Q: The target is a DUF1488 family protein from Lichenibacterium: MPLKPTRLPAEEERFEVRFIMREGEEEVDCFVDESAIEDLDGGEDDALVERFGRHRALFEAIASWLHDEGEIPRVELHHVVQFRER

The starting antibody Fv, with its heavy chain (HC) and light chain (LC) each numbered sequentially, is: VH: QVHLVQSGSELKKPGASVKVSCKASGYSIEDHSMKWVRQAPGQGLEWMGWINQEFGLTAYAQGFTGRFVFSLDTSVDTAFLEISSLKTEDTGIYYCATNAKEYDSSGDEYVVPFAVWGRGTLVTVSS VL: QSVLTQPPSASGTPGQSVNISCSGSSSTIGRHYVYWYQQLPGTAPKLLIYRDKKRPSGVPDRFSGSKSDTSASLAISGLRSEDEADYYCATLDDNSMFLLFGGGTKLTVL

A: The structures and the effect of each mutation are inferred from computed predictions, not measured.

Q: How would you categorise LC H32->F: affinity-enhancing, affinity-reducing or affinity-neutral?

A: Strongly affinity-reducing, by prediction. The histidine in CDR-L1 hydrogen-bonds to target E71, which phenylalanine cannot do. The mutant has no reliably modelled binding position, so blaming the lost bond is an inference. The starting sequence remains the working design.

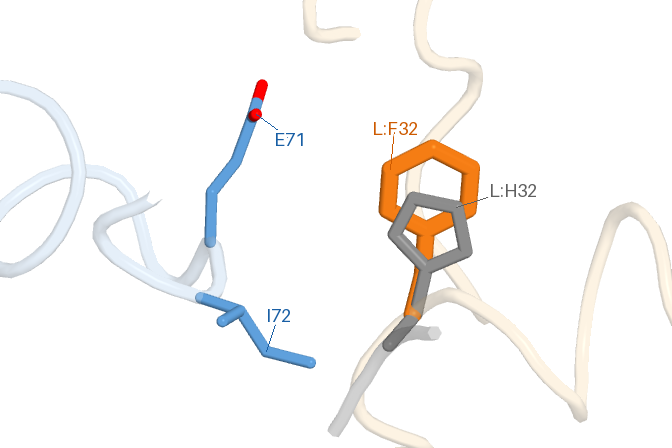
LC H32->F beside target E71 and I72, with the old side chain gray, the new one orange and target residues blue. These views use one predicted model apiece and draw its polar contacts as dashes; the text goes by what most predictions agree on, which may be fewer bonds.

Q: Were the binder to carry HC N52->R + LC R31->I, how would it fare?

A: Likely worse than the working design. In CDR-H2, arginine turns a hydrogen bond with target E69 into a salt bridge. In CDR-L1, isoleucine removes a like charge near target R74 but gives up a salt bridge to target E76, only grazing target E71 and I72. HC F55 and L57 also lose target W65. Neither mutation can be blamed alone, and both are dropped.

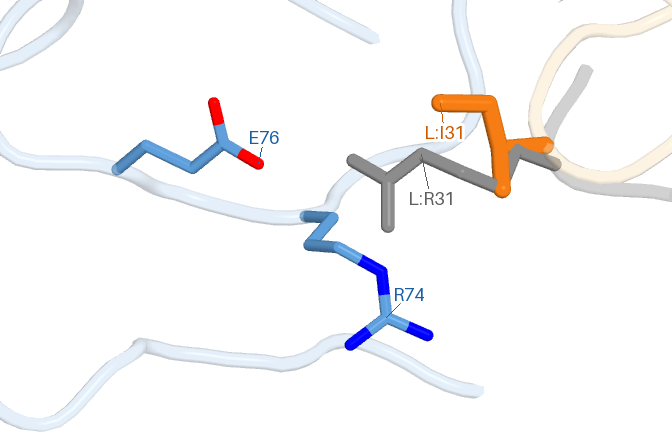
LC R31->I with target R74 and E76.

Q: Does the HC H32->Y + HC S33->H design bind more tightly than the working design?

A: Yes, it is predicted to. In CDR-H1, tyrosine rests against target D68, where the old histidine had no steady contact. HC H33 replaces serine's hydrogen bond to target E69 with a backbone one, hydrogen-bonds to target W65 and lies against both. The larger rings seem to outweigh HC N52 and LC M97 losing their contacts with target E69. Both mutations carry forward.

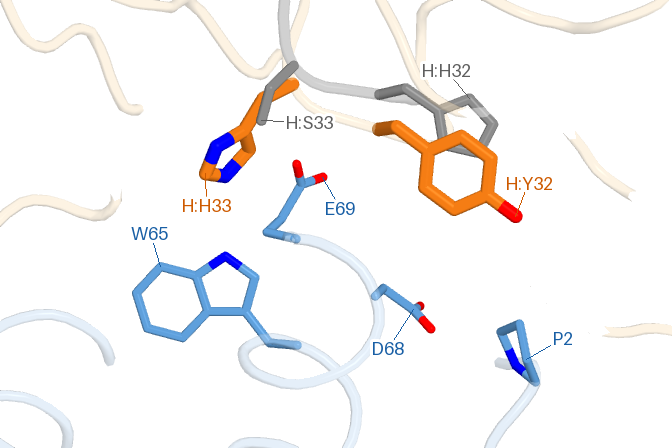
HC H32->Y + HC S33->H with target P2, W65, D68 and E69.

Q: Which category fits LC R51->K?

A: Affinity-reducing, in the prediction. Lysine keeps this CDR-L2 position's hydrogen bonds and packing with target H67 but loses the salt bridge to target E23, which LC K54 picks up. HC H33 also loses target W65. Arginine's longer, forked side chain may be better at spanning both partners, and it stays.

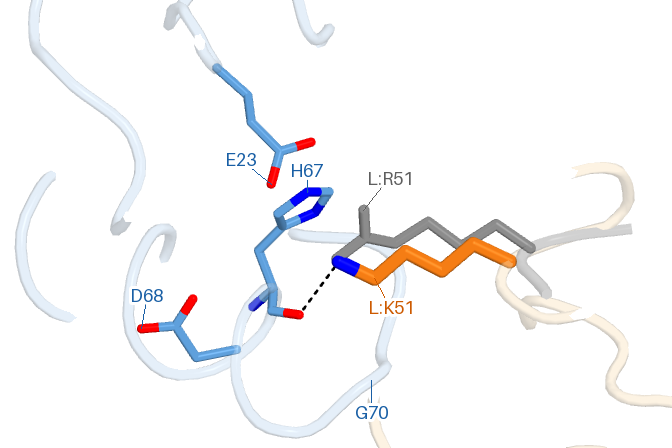
LC R51->K with target E23, H67, D68 and G70.

Q: How would a binder with LC D93->Q compare?

A: Likely better than the working design. Both residues at this CDR-L3 position only brush target E71, so direct contacts explain little. Elsewhere, LC M97 regains target E69 and HC S106 loses its hydrogen bond to target E25. Removing a negative charge near an acidic surface plausibly helps. LC Q93 is kept.

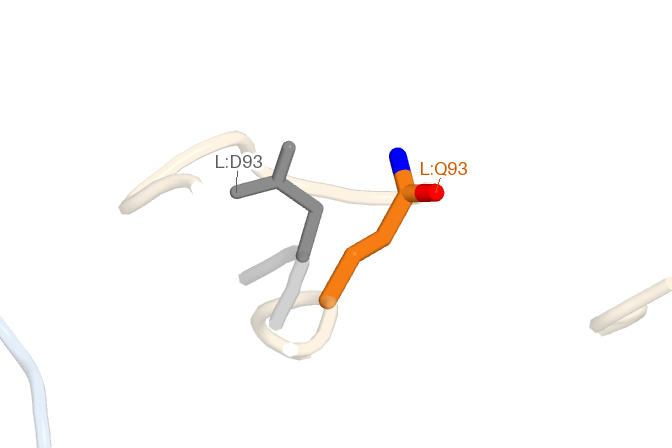
LC D93->Q, with no target residue close enough to draw.

Q: Does HC P113->T tighten binding?

A: No, predicted binding is much weaker. The CDR-H3 proline sits against target G70, and the threonine design cannot be placed with confidence. Proline's rigid ring may hold the loop in shape against glycine, whose lack of a side chain allows a close approach. Proline stays.

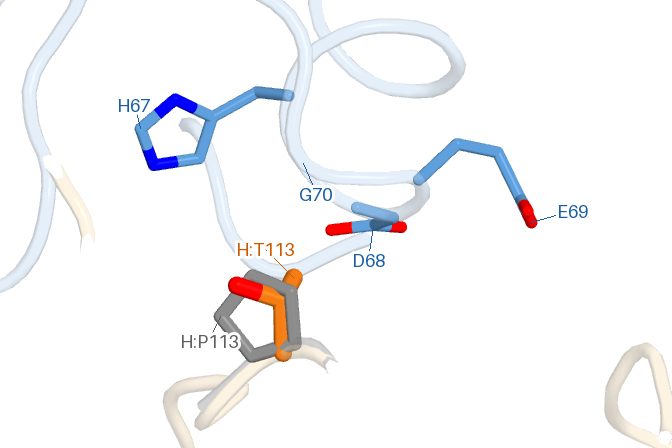
HC P113->T with target H67, D68, E69 and G70.

Q: How would you classify the reversion HC H33->S?

A: As affinity-reducing, by prediction. Serine hydrogen-bonds to target E69 but loses histidine's hold on target W65. HC Y32 also leaves target D68, and HC N99 loses a hydrogen bond to target E69. New CDR-H3 contacts with target R22 and E25 do not compensate. This isolates a contribution from HC H33, which is retained.

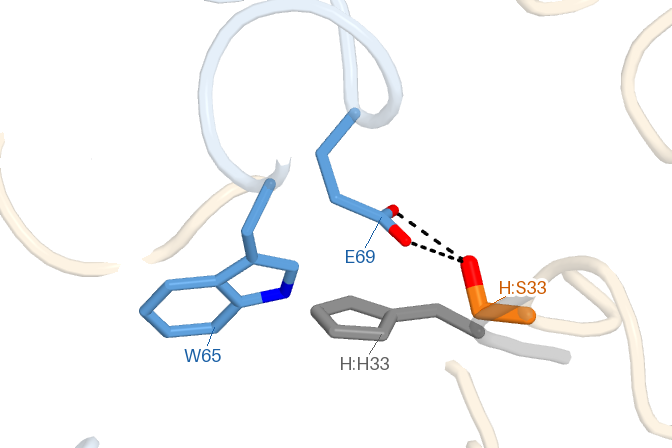
HC H33->S with target W65 and E69.

Q: Were the binder to carry LC Y33->R, how would it do?

A: Probably worse than the working design. Like the CDR-L1 tyrosine, arginine lies against target E71 and I72, and it adds hydrogen bonds to target H67 and the E71 backbone. Those contacts do not explain the decline, though HC L57 loses target W65. A flat aromatic ring may fit better than a flexible charged chain, and tyrosine stays.

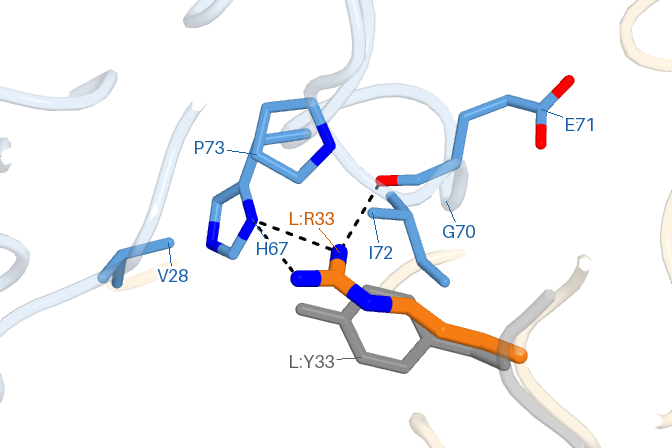
LC Y33->R with target residues including H67, E71 and I72.

Q: Does LC K54->P + LC Q93->D bind more tightly?

A: No, it is expected to bind far less tightly, and no dependable complex emerges. Proline removes the CDR-L2 lysine that forms a salt bridge with target E26, and may distort the loop. Aspartate restores a negative charge near target E71, undoing an earlier gain. Their shares of the loss are unknown, and neither is kept.

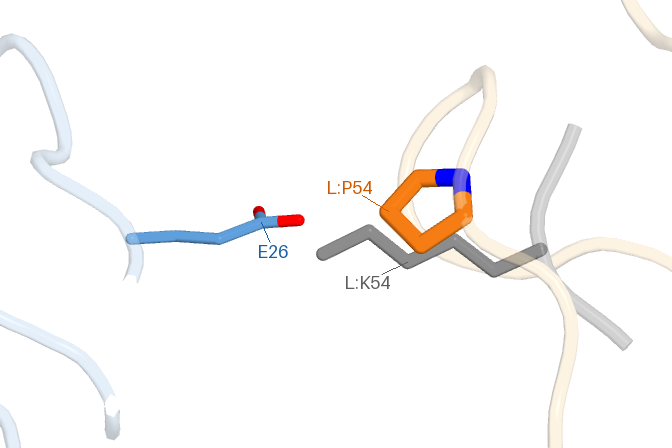
LC K54->P with target E26.

Q: Is LC L92->T affinity-enhancing, affinity-reducing or affinity-neutral?

A: Affinity-enhancing, as modelled. Threonine in CDR-L3 keeps leucine's packing against target G70 and E71 and adds a hydrogen bond to that glutamate, so a small hydroxyl-bearing residue seems to suit this polar spot. LC R31 loses its salt bridge to target E76, which LC N95 now touches, and HC L57 shifts from target W65 to Q82. LC T92 joins the working design.

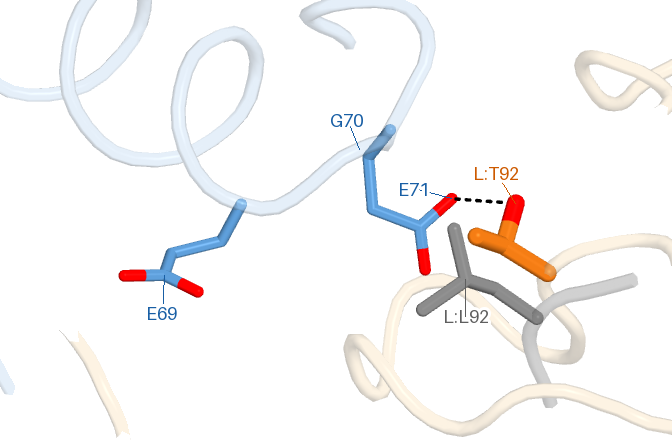
LC L92->T with target E69, G70 and E71.

Q: How would the binder fare with HC Y32->L?

A: Likely far worse than the working design. Tyrosine leans on target D68, whereas leucine finds no lasting contact. Neighbouring HC H33 loses target W65 and trades its backbone hydrogen bond to target E69 for a side-chain one. The tyrosine may both reach the target and position its neighbour, and it stays.

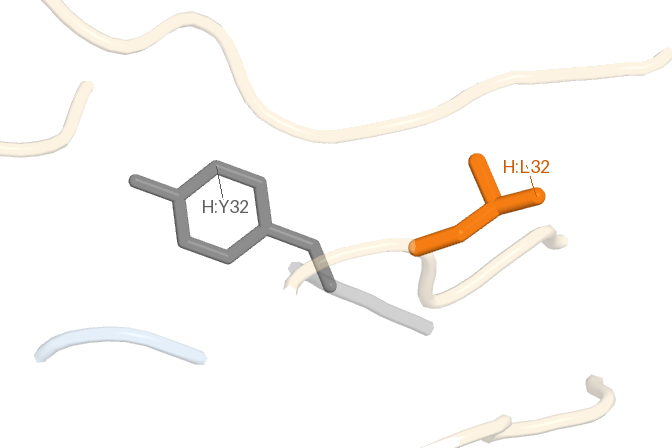
HC Y32->L, with the old binder laid onto the new pose and no target residue close enough to draw.

Q: Is binding tighter with HC Y32->F + LC Y35->N?

A: No, it is computed to be weaker. Phenylalanine only skims target D68 and E69, where tyrosine rested on D68. In CDR-L1, the shorter asparagine loses both the packing against target G70 and the hydrogen bond to its backbone. HC H33 loses target W65, and HC F114 loses target G70. Either mutation could be responsible, and both tyrosines remain.

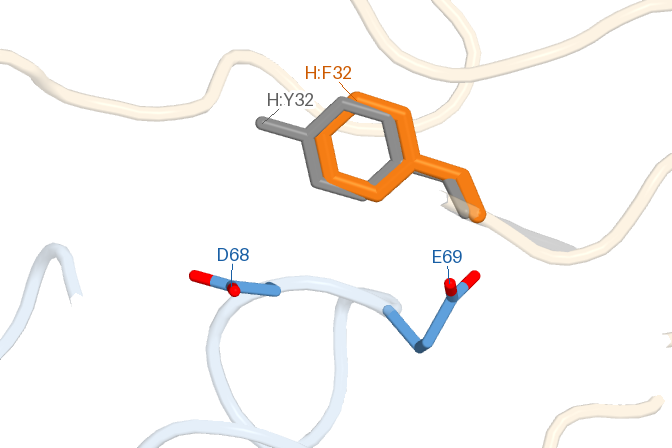
HC Y32->F with target D68 and E69.

Q: Where does LC Y33->L fall?

A: It is predicted to be strongly affinity-reducing. In the working design, tyrosine lies across target H67, E71 and I72, while the leucine design yields no trustworthy arrangement. Since arginine also falls short here, the broad ring probably matters more than hydrophobicity alone. Tyrosine is retained.

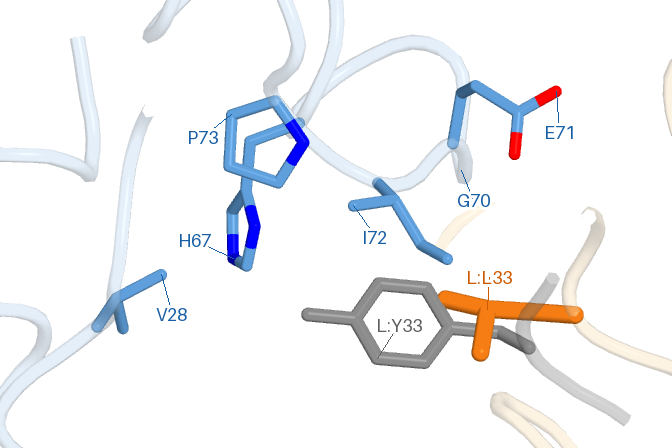
LC Y33->L with target residues including H67, E71 and I72.

Q: Were the binder to carry HC E109->M, how would it compare?

A: Likely on par with the working design. The CDR-H3 glutamate has no stable partner, and methionine reaches target P2. A contact at the target's possibly mobile N-terminus seems to add little, and the mutation is not carried forward.

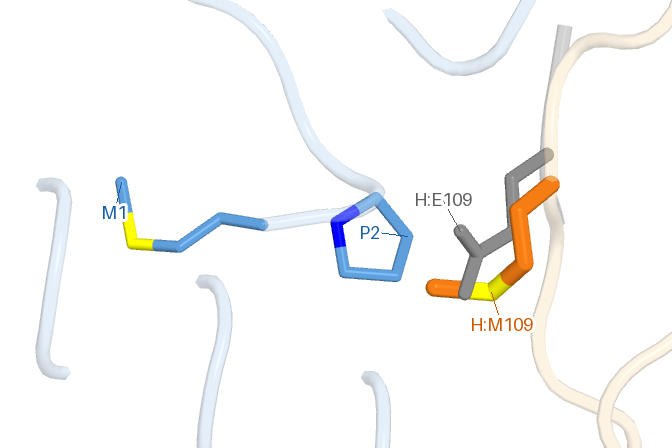
HC E109->M with target M1 and P2.

Q: Does the LC R51->T design hold the target more tightly?

A: No, far less tightly in the prediction. Arginine's salt bridge to target E23 and its hydrogen bonds and packing with target H67 all disappear. CDR-H2 also loses contacts with target W65, F83 and R86. Lysine keeps target H67 and costs less, which suggests that length and positive charge matter here. Arginine stays.

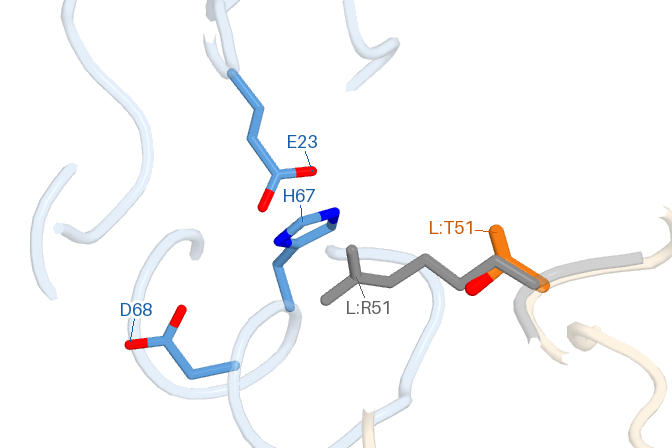
LC R51->T with target E23, H67 and D68.

Q: How would you categorise HC E109->W?

A: Affinity-reducing, as computed. Unlike glutamate, tryptophan touches target M1 and P2, with a hydrogen bond between its backbone and that of M1. However, HC H33 loses target W65 and its backbone bond to target E69. Because methionine is tolerated, the bulkier ring may be shifting the binder away from more useful contacts. Glutamate remains.

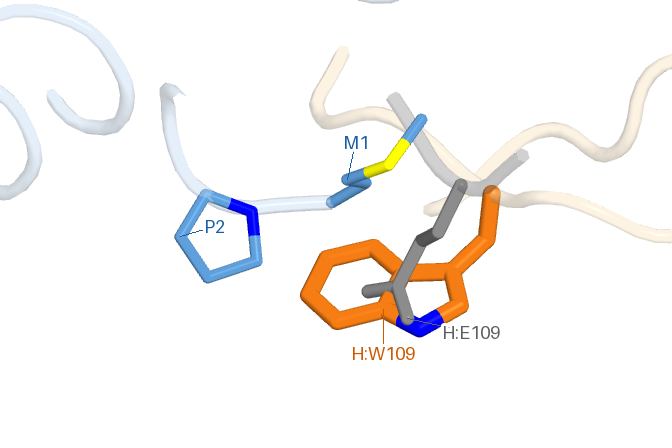
HC E109->W with target M1 and P2.

Q: How would a binder with HC V111->G fare?

A: Likely much worse than the working design. The CDR-H3 valine sits against target D68, while glycine instead makes a backbone hydrogen bond to target E23. HC H33 again loses target W65, and new polar contacts with target E25 and E76 do not make up for it. Glycine probably leaves a gap and loosens the loop. Valine stays.

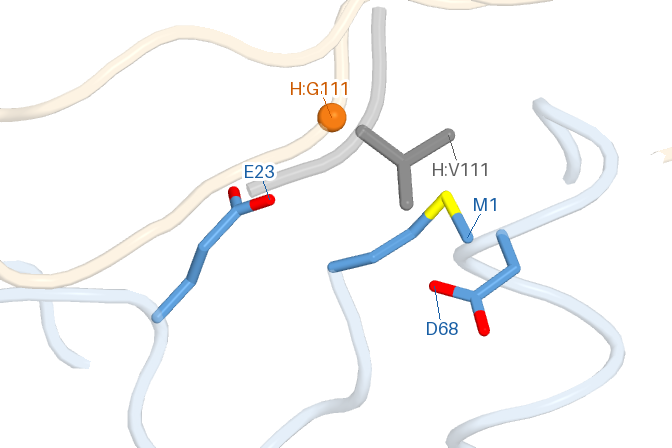
HC V111->G with target M1, E23 and D68.

Q: Does HC F55->Q give tighter binding?

A: No, modelled binding is weaker. The CDR-H2 phenylalanine nestles among target W65, Q82, F83 and R86, and glutamine keeps only R86. A polar amide seems a poor substitute for a ring in this partly aromatic patch, and phenylalanine is retained.

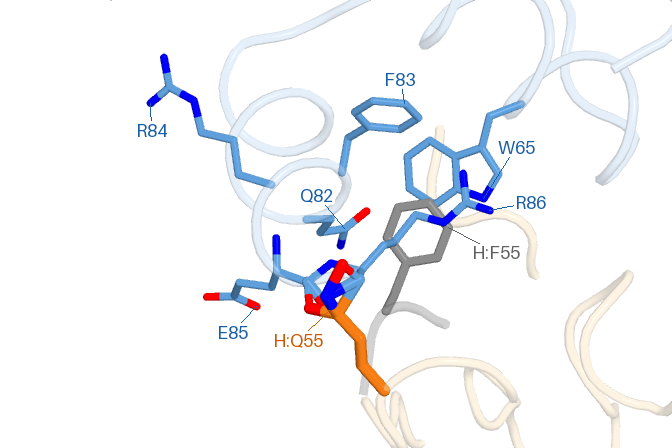
HC F55->Q with target residues including W65, Q82, F83 and R86.

Q: Which design comes out best overall?

A: The one carrying HC H32->Y + HC S33->H + LC L92->T + LC D93->Q. It is predicted to bind far better than the start, with a confidently modelled interface. Its sequence is: VH: QVHLVQSGSELKKPGASVKVSCKASGYSIEDYHMKWVRQAPGQGLEWMGWINQEFGLTAYAQGFTGRFVFSLDTSVDTAFLEISSLKTEDTGIYYCATNAKEYDSSGDEYVVPFAVWGRGTLVTVSS VL: QSVLTQPPSASGTPGQSVNISCSGSSSTIGRHYVYWYQQLPGTAPKLLIYRDKKRPSGVPDRFSGSKSDTSASLAISGLRSEDEADYYCATTQDNSMFLLFGGGTKLTVL

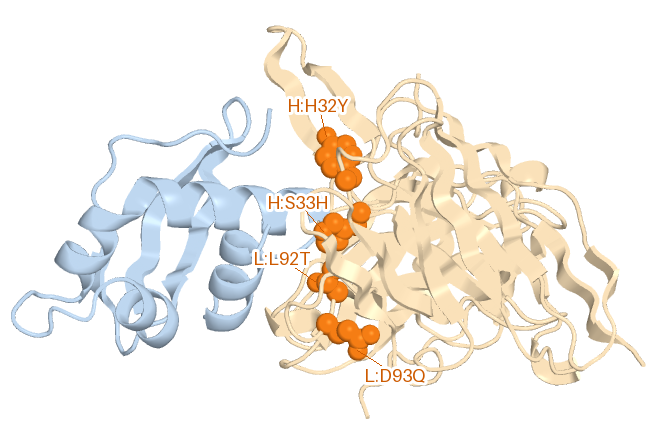
The whole final complex, with the target pale blue, the binder pale orange and side chains that differ from the start as orange spheres.

Q: What does this target want from a binder?

A: The predictions favor a close fit around the target's W65 to I72 stretch, where a helix runs into a loop. Rings supply much of it: HC Y32 on target D68, HC H33 on target W65 and E69, HC F55 by target W65 and F83, and LC Y33 across target H67, E71 and I72. Compact nonpolar residues complete the fit, with HC V111 against target D68 and HC P113 against target G70.

They also favor hydrogen-bond donors and positive charges facing the target's acidic residues. LC H32 and T92 bond to target E71, and neutral glutamine is preferred to aspartate nearby at LC position 93. LC R51 spans target E23 and H67. Salt bridges from HC K35 to target E69 and LC K54 to target E26, along with LC Y35's bond to target G70, are modelled too, though none is tested alone.

The predictions disfavor replacing those rings, shortening LC R51, removing the valine or proline from CDR-H3, and adding a bulky ring at HC position 109. Extra contacts alone are a poor guide, especially when they come at the cost of HC H33's hold on target W65.